Engineer: The target is small ribosomal subunit protein bS6 from Verrucomicrobiota: MKKYTATFILDTRSYQDPVENLIERLKGVMESVGCKIENVENMGQRAFARTTDKKFPAGIYVRIKFEGPASANSQIKEKLRLDKTVNRVLVLAD

The starting minibinder is: SSEEAKELYAAWEKLMDRLTELVEMVNEKRGDLEEIKRAVRELAKAMIELVERGEELAKGGDEVIEFILEYMRLDLEVLERLERQVMAQ

The predicted pose of the binder on its target:
């Protein structure tokens, strides 16, 4: 088990619930592959509030620090591969 | 301006495509380590230069450009973490 940080950009343009519900779902996916969540940091959602131009970045920048097996990165990526609310996820060791 | 903001973000997105590829190579243990180290350093230079260009553009008070810069700086932190991980190998 090693410590990691997952950096997400979440596309919430068609997500109708509070973003906290989306974050809880992401935590659940990570836990399902053996991760233990240590910290969640919501870095803000500002681009959409200031522009209506859909070409700009969509959504919320979220960092989740966790402990998990070495296989966690590939498993998280695979489980979220078709998830339209996840624009980007990058997992790096701490 | 809106056109400057679009051009800045489009250029940044291309750099983020490269960052994503490098992260995947490192996580999957693909590619030559010394070539990856060089690529990360080259990407860092490009990302820093584009942030500096964005900062110059922001002197005009464009709030959209300032928001794009916030995202760019957060993305740069991801590169810095990747660089530390790669250099420790």

All structures and binding effects here are computed, not measured.

Binder Val78, in helix 3, rests against target Thr7. Does Val78→Glu make a better binder?

Analyst: No, it is predicted to be far poorer, with no reliable pose. A charge probably fits badly where valine lies against the target's sheet.

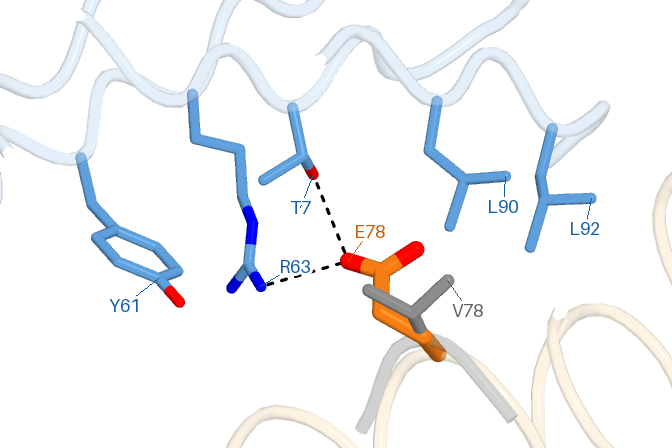
Val78→Glu near target Thr7, Leu90 and Leu92, with the old side chain gray, the new one orange and target residues blue. Dashes in these pictures mark polar contacts in a single prediction; the discussion ignores those that don't recur across predictions.

Engineer: In helix 1, Glu24 grazes target Lys77 and Glu28 forms a salt bridge with it. Claim: Glu24→Arg with Glu28→Leu binds better. Agree or disagree?

Analyst: Disagree; predicted binding is much worse, and no clear pose emerges. Removing both acids and adding a positive charge near that lysine is the likely cause.

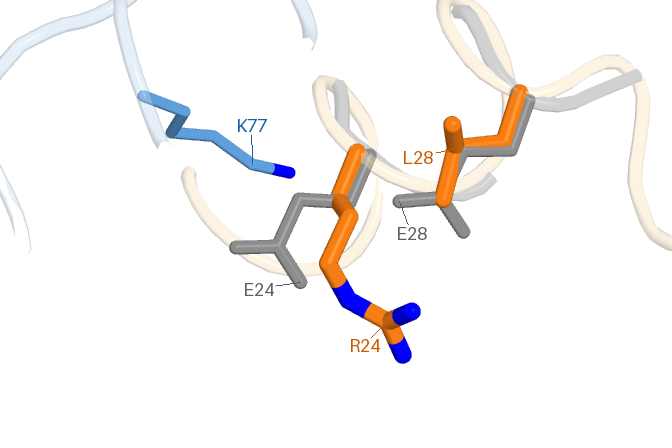
Glu24→Arg and Glu28→Leu, overlaid on the earlier pose beside target Lys77.

Engineer: Do Ala5→Glu, Glu28→His, Glu70→Met and Glu77→Gln together weaken the interaction? Ala5 brushes target Phe56, Glu70 has no steady partner, and Glu28 and Glu77 pair with target Lys77 and Arg63.

Analyst: Yes, the modelled interaction weakens sharply. Losing the salt bridges may matter, but without a dependable pose or separate swaps, the cause stays open.

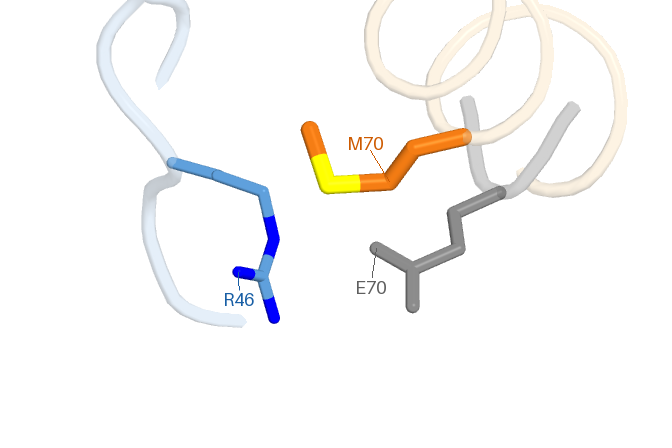
Glu70→Met beside target Arg46.

Engineer: Would Glu70→Pro alone, at that unpartnered position, disrupt binding?

Analyst: No, it enhances predicted binding, and this mutant becomes the working design. Pro70 grazes target Arg46, and binder Phe67 gains contact with target Phe48. Proline often strains helices, but here it may favor a useful local shape.

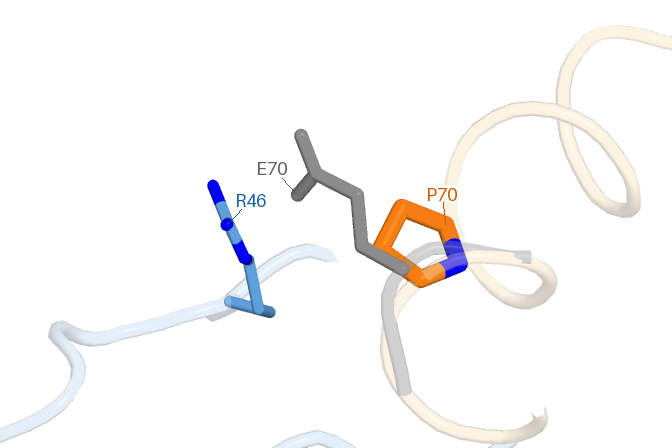
Glu70→Pro beside target Arg46.

Engineer: Glu13 pairs with target Arg88, and Leu74 leans on target Tyr61. Glu13→Asp with Leu74→Val: gain, loss, or wash?

Analyst: A predicted wash, so neither is kept. Asp13 retains the salt bridge and Val74 meets target Met43 and Tyr61, though binder Thr20 loses its hydrogen bond to target Arg88. Similar chemistry probably makes the shorter side chains tolerable.

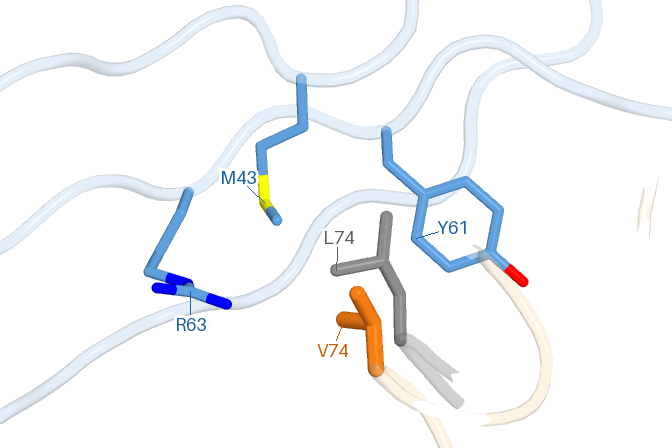
Leu74→Val among target Met43, Tyr61 and Arg63.

Engineer: Would a mutant with Glu13→Gln, Met16→Leu, Tyr71→Pro and Leu82→Phe lose grip? Glu13 and Met16 engage target Arg88; Tyr71 contacts target Arg46, Phe48, Gly59 and Tyr61; Leu82 touches target Leu92.

Analyst: Yes, its grip is expected to loosen drastically, leaving no trustworthy pose. A second consecutive proline could distort helix 3, though any of the four may contribute.

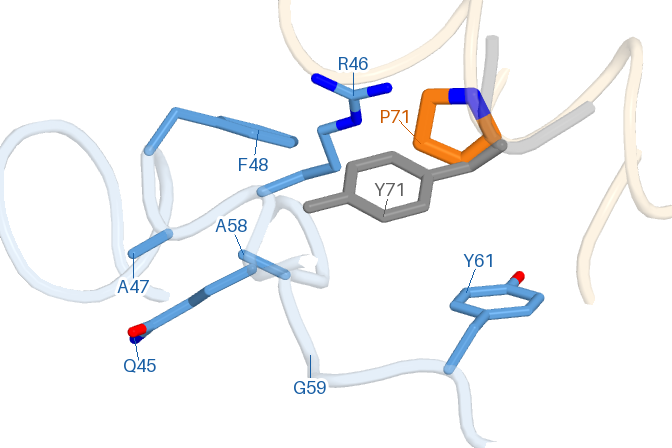
Tyr71→Pro, overlaid on the earlier pose near target Arg46, Phe48 and Tyr61.

Engineer: Glu24 now pairs with target Lys77, and Asp75 hydrogen-bonds to target Tyr61. Is Glu24→Asp with Asp75→Trp better than the working design?

Analyst: No, it is a poorer binder in the predictions. Asp24 keeps the salt bridge, while Trp75 spreads over target Thr7, Ile9, Arg88 and Leu90 but gives up the hydrogen bond. Its bulk may unsettle neighboring contacts, though its effect isn't isolated.

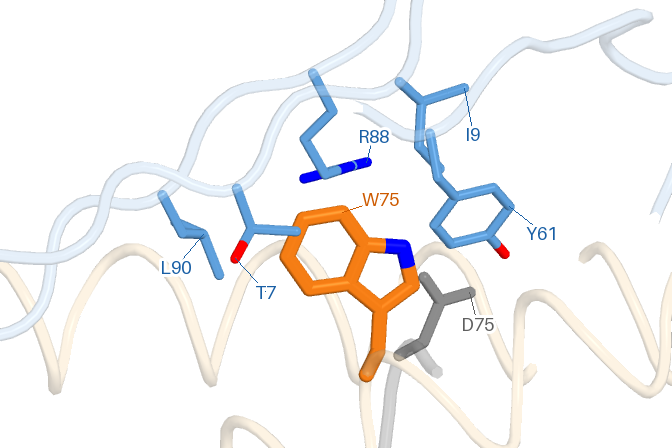
Asp75→Trp among target Thr7, Ile9, Tyr61, Arg88 and Leu90.

Engineer: Tyr71 hydrogen-bonds to the target backbone at Arg46 and Gly59, as Gln85 does at Ala93. Claim: Tyr71→Gly with Gln85→Ile binds better. Agree?

Analyst: Agree, computed binding improves, and both swaps carry forward. Ile85 lies against target Leu92 and Ala93. Gly71 makes only faint contact, but binder Tyr9 and Glu13 now reach target Ala49. Removing the ring may let that loop settle differently, or the added hydrophobic packing may be responsible.

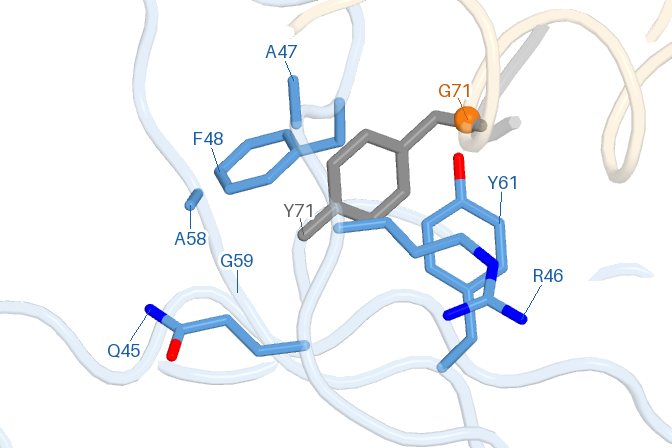
Tyr71→Gly near target Arg46, Ala47, Gly59 and Tyr61.

Engineer: Arg81 touches target Leu92 and pairs with target Asp94. Does Arg81→Lys weaken the interaction?

Analyst: No, the predicted interaction is essentially unaffected, and arginine stays. Lysine keeps both contacts and hydrogen-bonds to target Thr5, suggesting that either long, positive side chain serves.

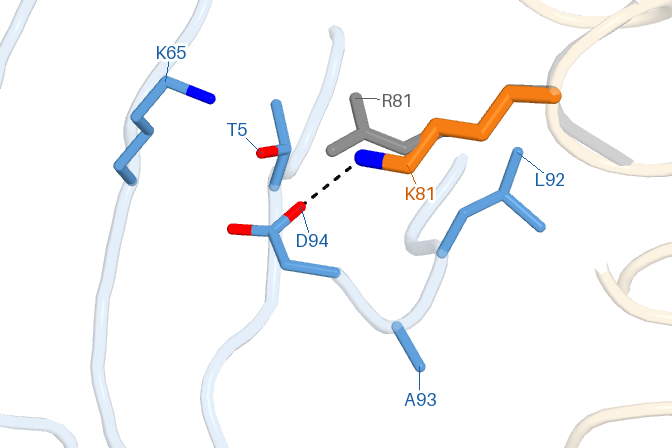
Arg81→Lys near target Thr5, Leu92 and Asp94.

Engineer: Tyr9 hydrogen-bonds to the target backbone at Phe48 and Arg50 and rests on target Phe56. Would Tyr9→His disrupt binding?

Analyst: No, modelled binding looks undisturbed; the working design keeps tyrosine. Histidine lacks those bonds but sits against target Phe56 and Pro57, while binder Glu13 regains its salt bridge with target Arg88, perhaps compensating.

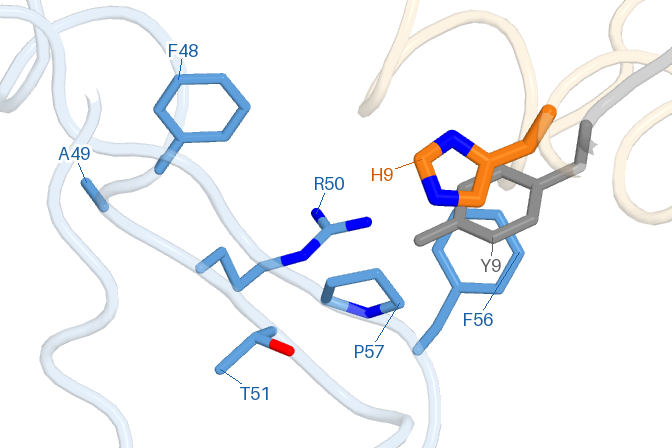
Tyr9→His near target Phe48, Arg50, Phe56 and Pro57.

Engineer: Gly71 only skims target Arg46, Ala47 and Tyr61. Quick check on Gly71→Val: gain, loss, or wash?

Analyst: A predicted loss. Valine presses against target Tyr61, while binder Tyr9 and Glu13 lose contact with target Ala49. A branched side chain here may change how the binder meets that loop.

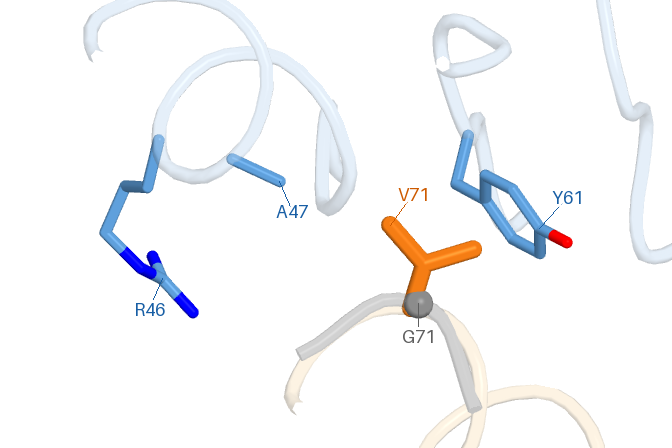
Gly71→Val beside target Arg46, Ala47 and Tyr61.

Engineer: Pro70 now rests on target Arg46, and Glu77 pairs with target Arg63. Would Pro70→Asp with Glu77→Asp cost grip?

Analyst: Yes, the modelled grip loosens. Asp77 keeps the salt bridge, but Asp70 finds no stable partner. Losing proline's shape and packing would fit its earlier benefit, although the shorter acid at 77 may also matter.

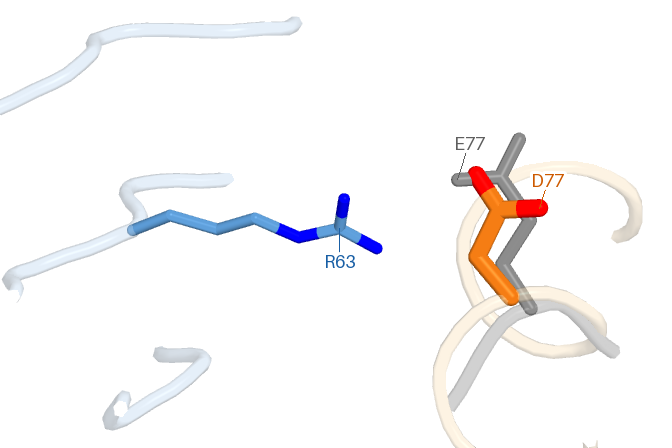
Glu77→Asp beside target Arg63.

Engineer: Leu74 sits against target Met43, Arg46 and Tyr61. Is the Leu74→Ile version a better binder?

Analyst: No, they are predicted to be on par, so leucine remains. Isoleucine still covers target Met43 and Tyr61, a patch that seems to accept several aliphatic shapes.

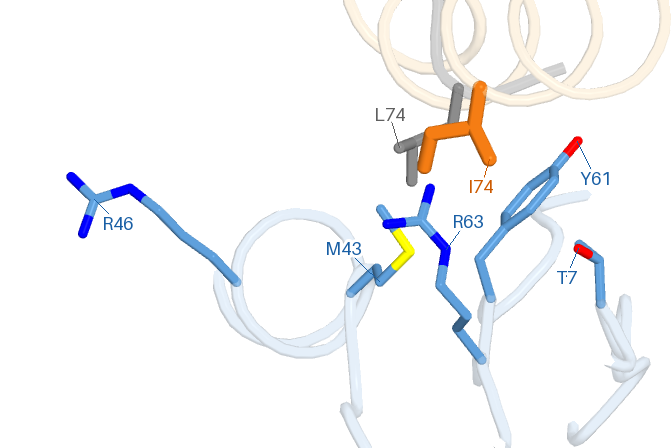
Leu74→Ile among target Met43, Arg46 and Tyr61.

Engineer: Asp75 touches and hydrogen-bonds to target Tyr61. Claim: Asp75→Ile beats the working design. Agree or disagree?

Analyst: Disagree; computed binding is about equal, and aspartate stays. Isoleucine still touches that tyrosine, the pose shifts, and binder Leu19 reaches target Leu90. New packing may offset the missing hydrogen bond.

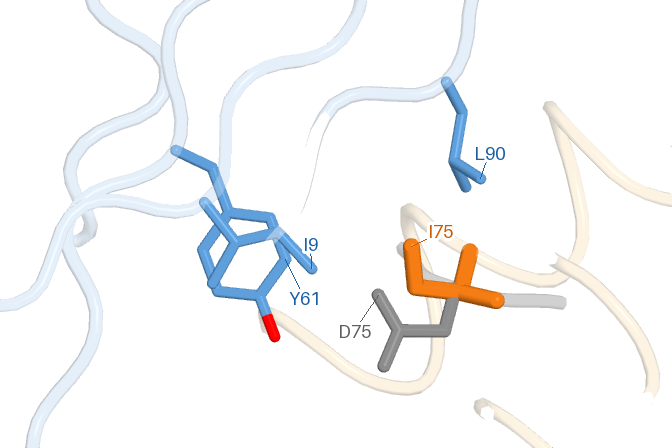
Asp75→Ile near target Ile9, Tyr61 and Leu90.

Engineer: Do Lys6→Arg, Glu13→Gln, Glu24→Asp and Arg81→Lys weaken the interaction? Lys6 grazes target Phe56, and Glu13 contacts target Ala49, Arg50 and Thr51. Glu24 and Arg81 pair with target Lys77 and Asp94.

Analyst: No, the predicted interaction tightens, and all four join the working design. Gln13 hydrogen-bonds to the target backbone at Arg50 and Asp53, while the others largely keep their partners. Glutamine's amide can donate as well as accept hydrogen bonds, which may suit this loop, but no single swap can be credited.

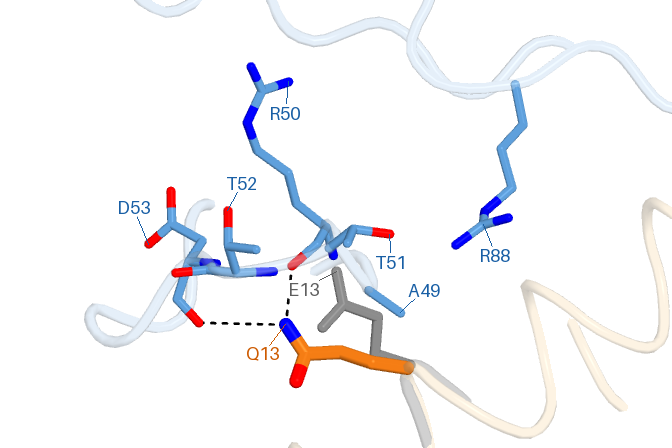
Glu13→Gln near target Ala49, Arg50, Thr51 and Asp53.

Engineer: Val78 nestles against target Thr7 and Leu90. Would Val78→Lys disrupt binding?

Analyst: Yes, binding is predicted to suffer. The binder adopts a different pose, with Lys78 pairing with target Glu41 close to the like-charged target Arg63. Both charges fare poorly here, suggesting a need for nonpolar packing.

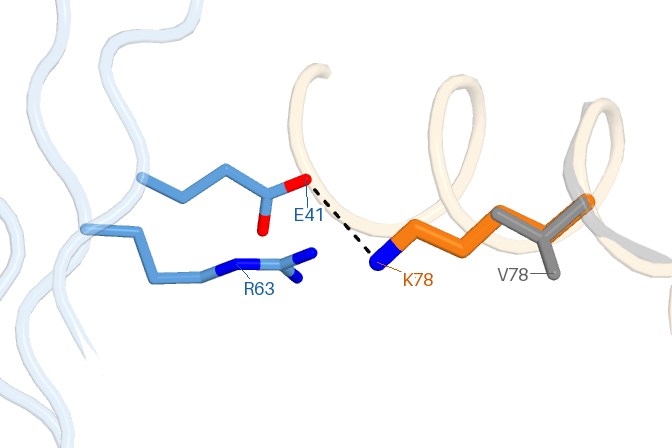
Val78→Lys near target Glu41 and Arg63, with the earlier binder overlaid on the new pose.

Engineer: Gln13 holds that target loop, and Met16 touches target Ala49 and Arg88. Gln13→Asn with Met16→Tyr: gain, loss, or wash?

Analyst: A large predicted loss. The pose shifts: Asn13 hydrogen-bonds to target Arg88, and Tyr16 contacts target Arg88, Val89 and Leu90. Binder positions 9 and 13 both lose hydrogen bonds to the loop backbone. The shorter amide, the bulkier ring or both may be responsible.

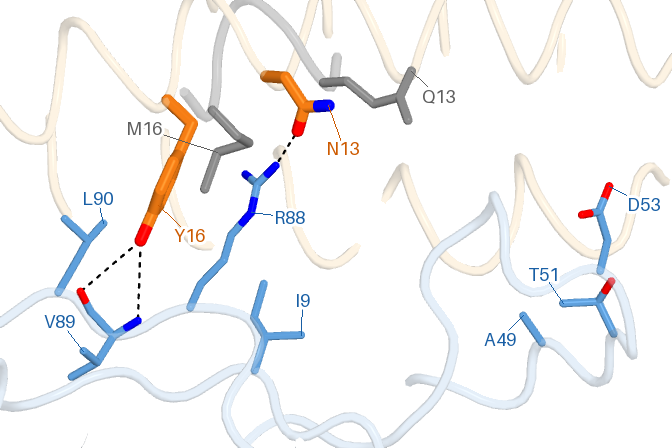
Gln13→Asn and Met16→Tyr near target Ala49, Asp53, Arg88 and Leu90.

Engineer: Which design comes out best overall?

Analyst: The one carrying Lys6→Arg, Glu13→Gln, Glu24→Asp, Glu70→Pro, Tyr71→Gly, Arg81→Lys and Gln85→Ile. It is predicted to bind far better than the start, with a confidently modelled interface. Its sequence is: SSEEARELYAAWQKLMDRLTELVDMVNEKRGDLEEIKRAVRELAKAMIELVERGEELAKGGDEVIEFILPGMRLDLEVLEKLERIVMAQ

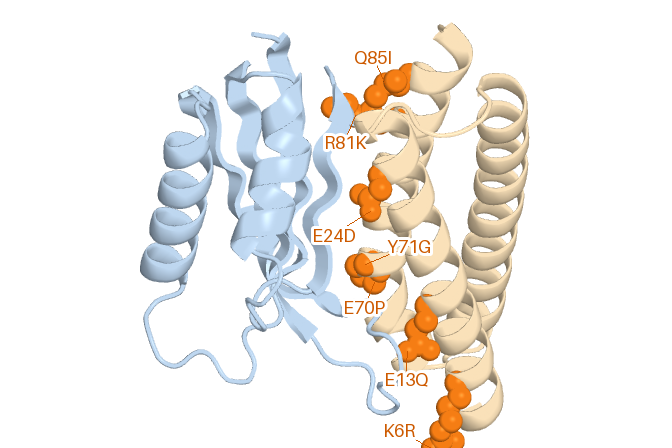
The whole final complex, with the target pale blue, the binder pale orange and side chains that differ from the start as orange spheres.

Engineer: What does this target want from a binder?

Analyst: The predictions favor nonpolar side chains over its sheet: binder Val23, Val78, Leu82 and Ile85 around target Leu90 and Leu92, and an aliphatic residue at 74 against target Met43 and Tyr61.

Along the target stretch from Ala47 to Phe56, they favor packing from binder Trp12, Met16 and Phe67, with backbone hydrogen bonds from Gln13 and Tyr9, though histidine also serves at 9. Nearby, they prefer proline at binder position 70 and glycine over valine at 71.

Complementary charges complete the modelled interface: binder acids at 17, 24 and 77 face target Arg88, Lys77 and Arg63, and lysine or arginine at 81 faces target Asp94.

The predictions argue against either charge at binder position 78. Less certainly, because these swaps come in groups, they discourage removing the acids near target Lys77, proline at 71, tryptophan at 75, and asparagine at 13 combined with tyrosine at 16.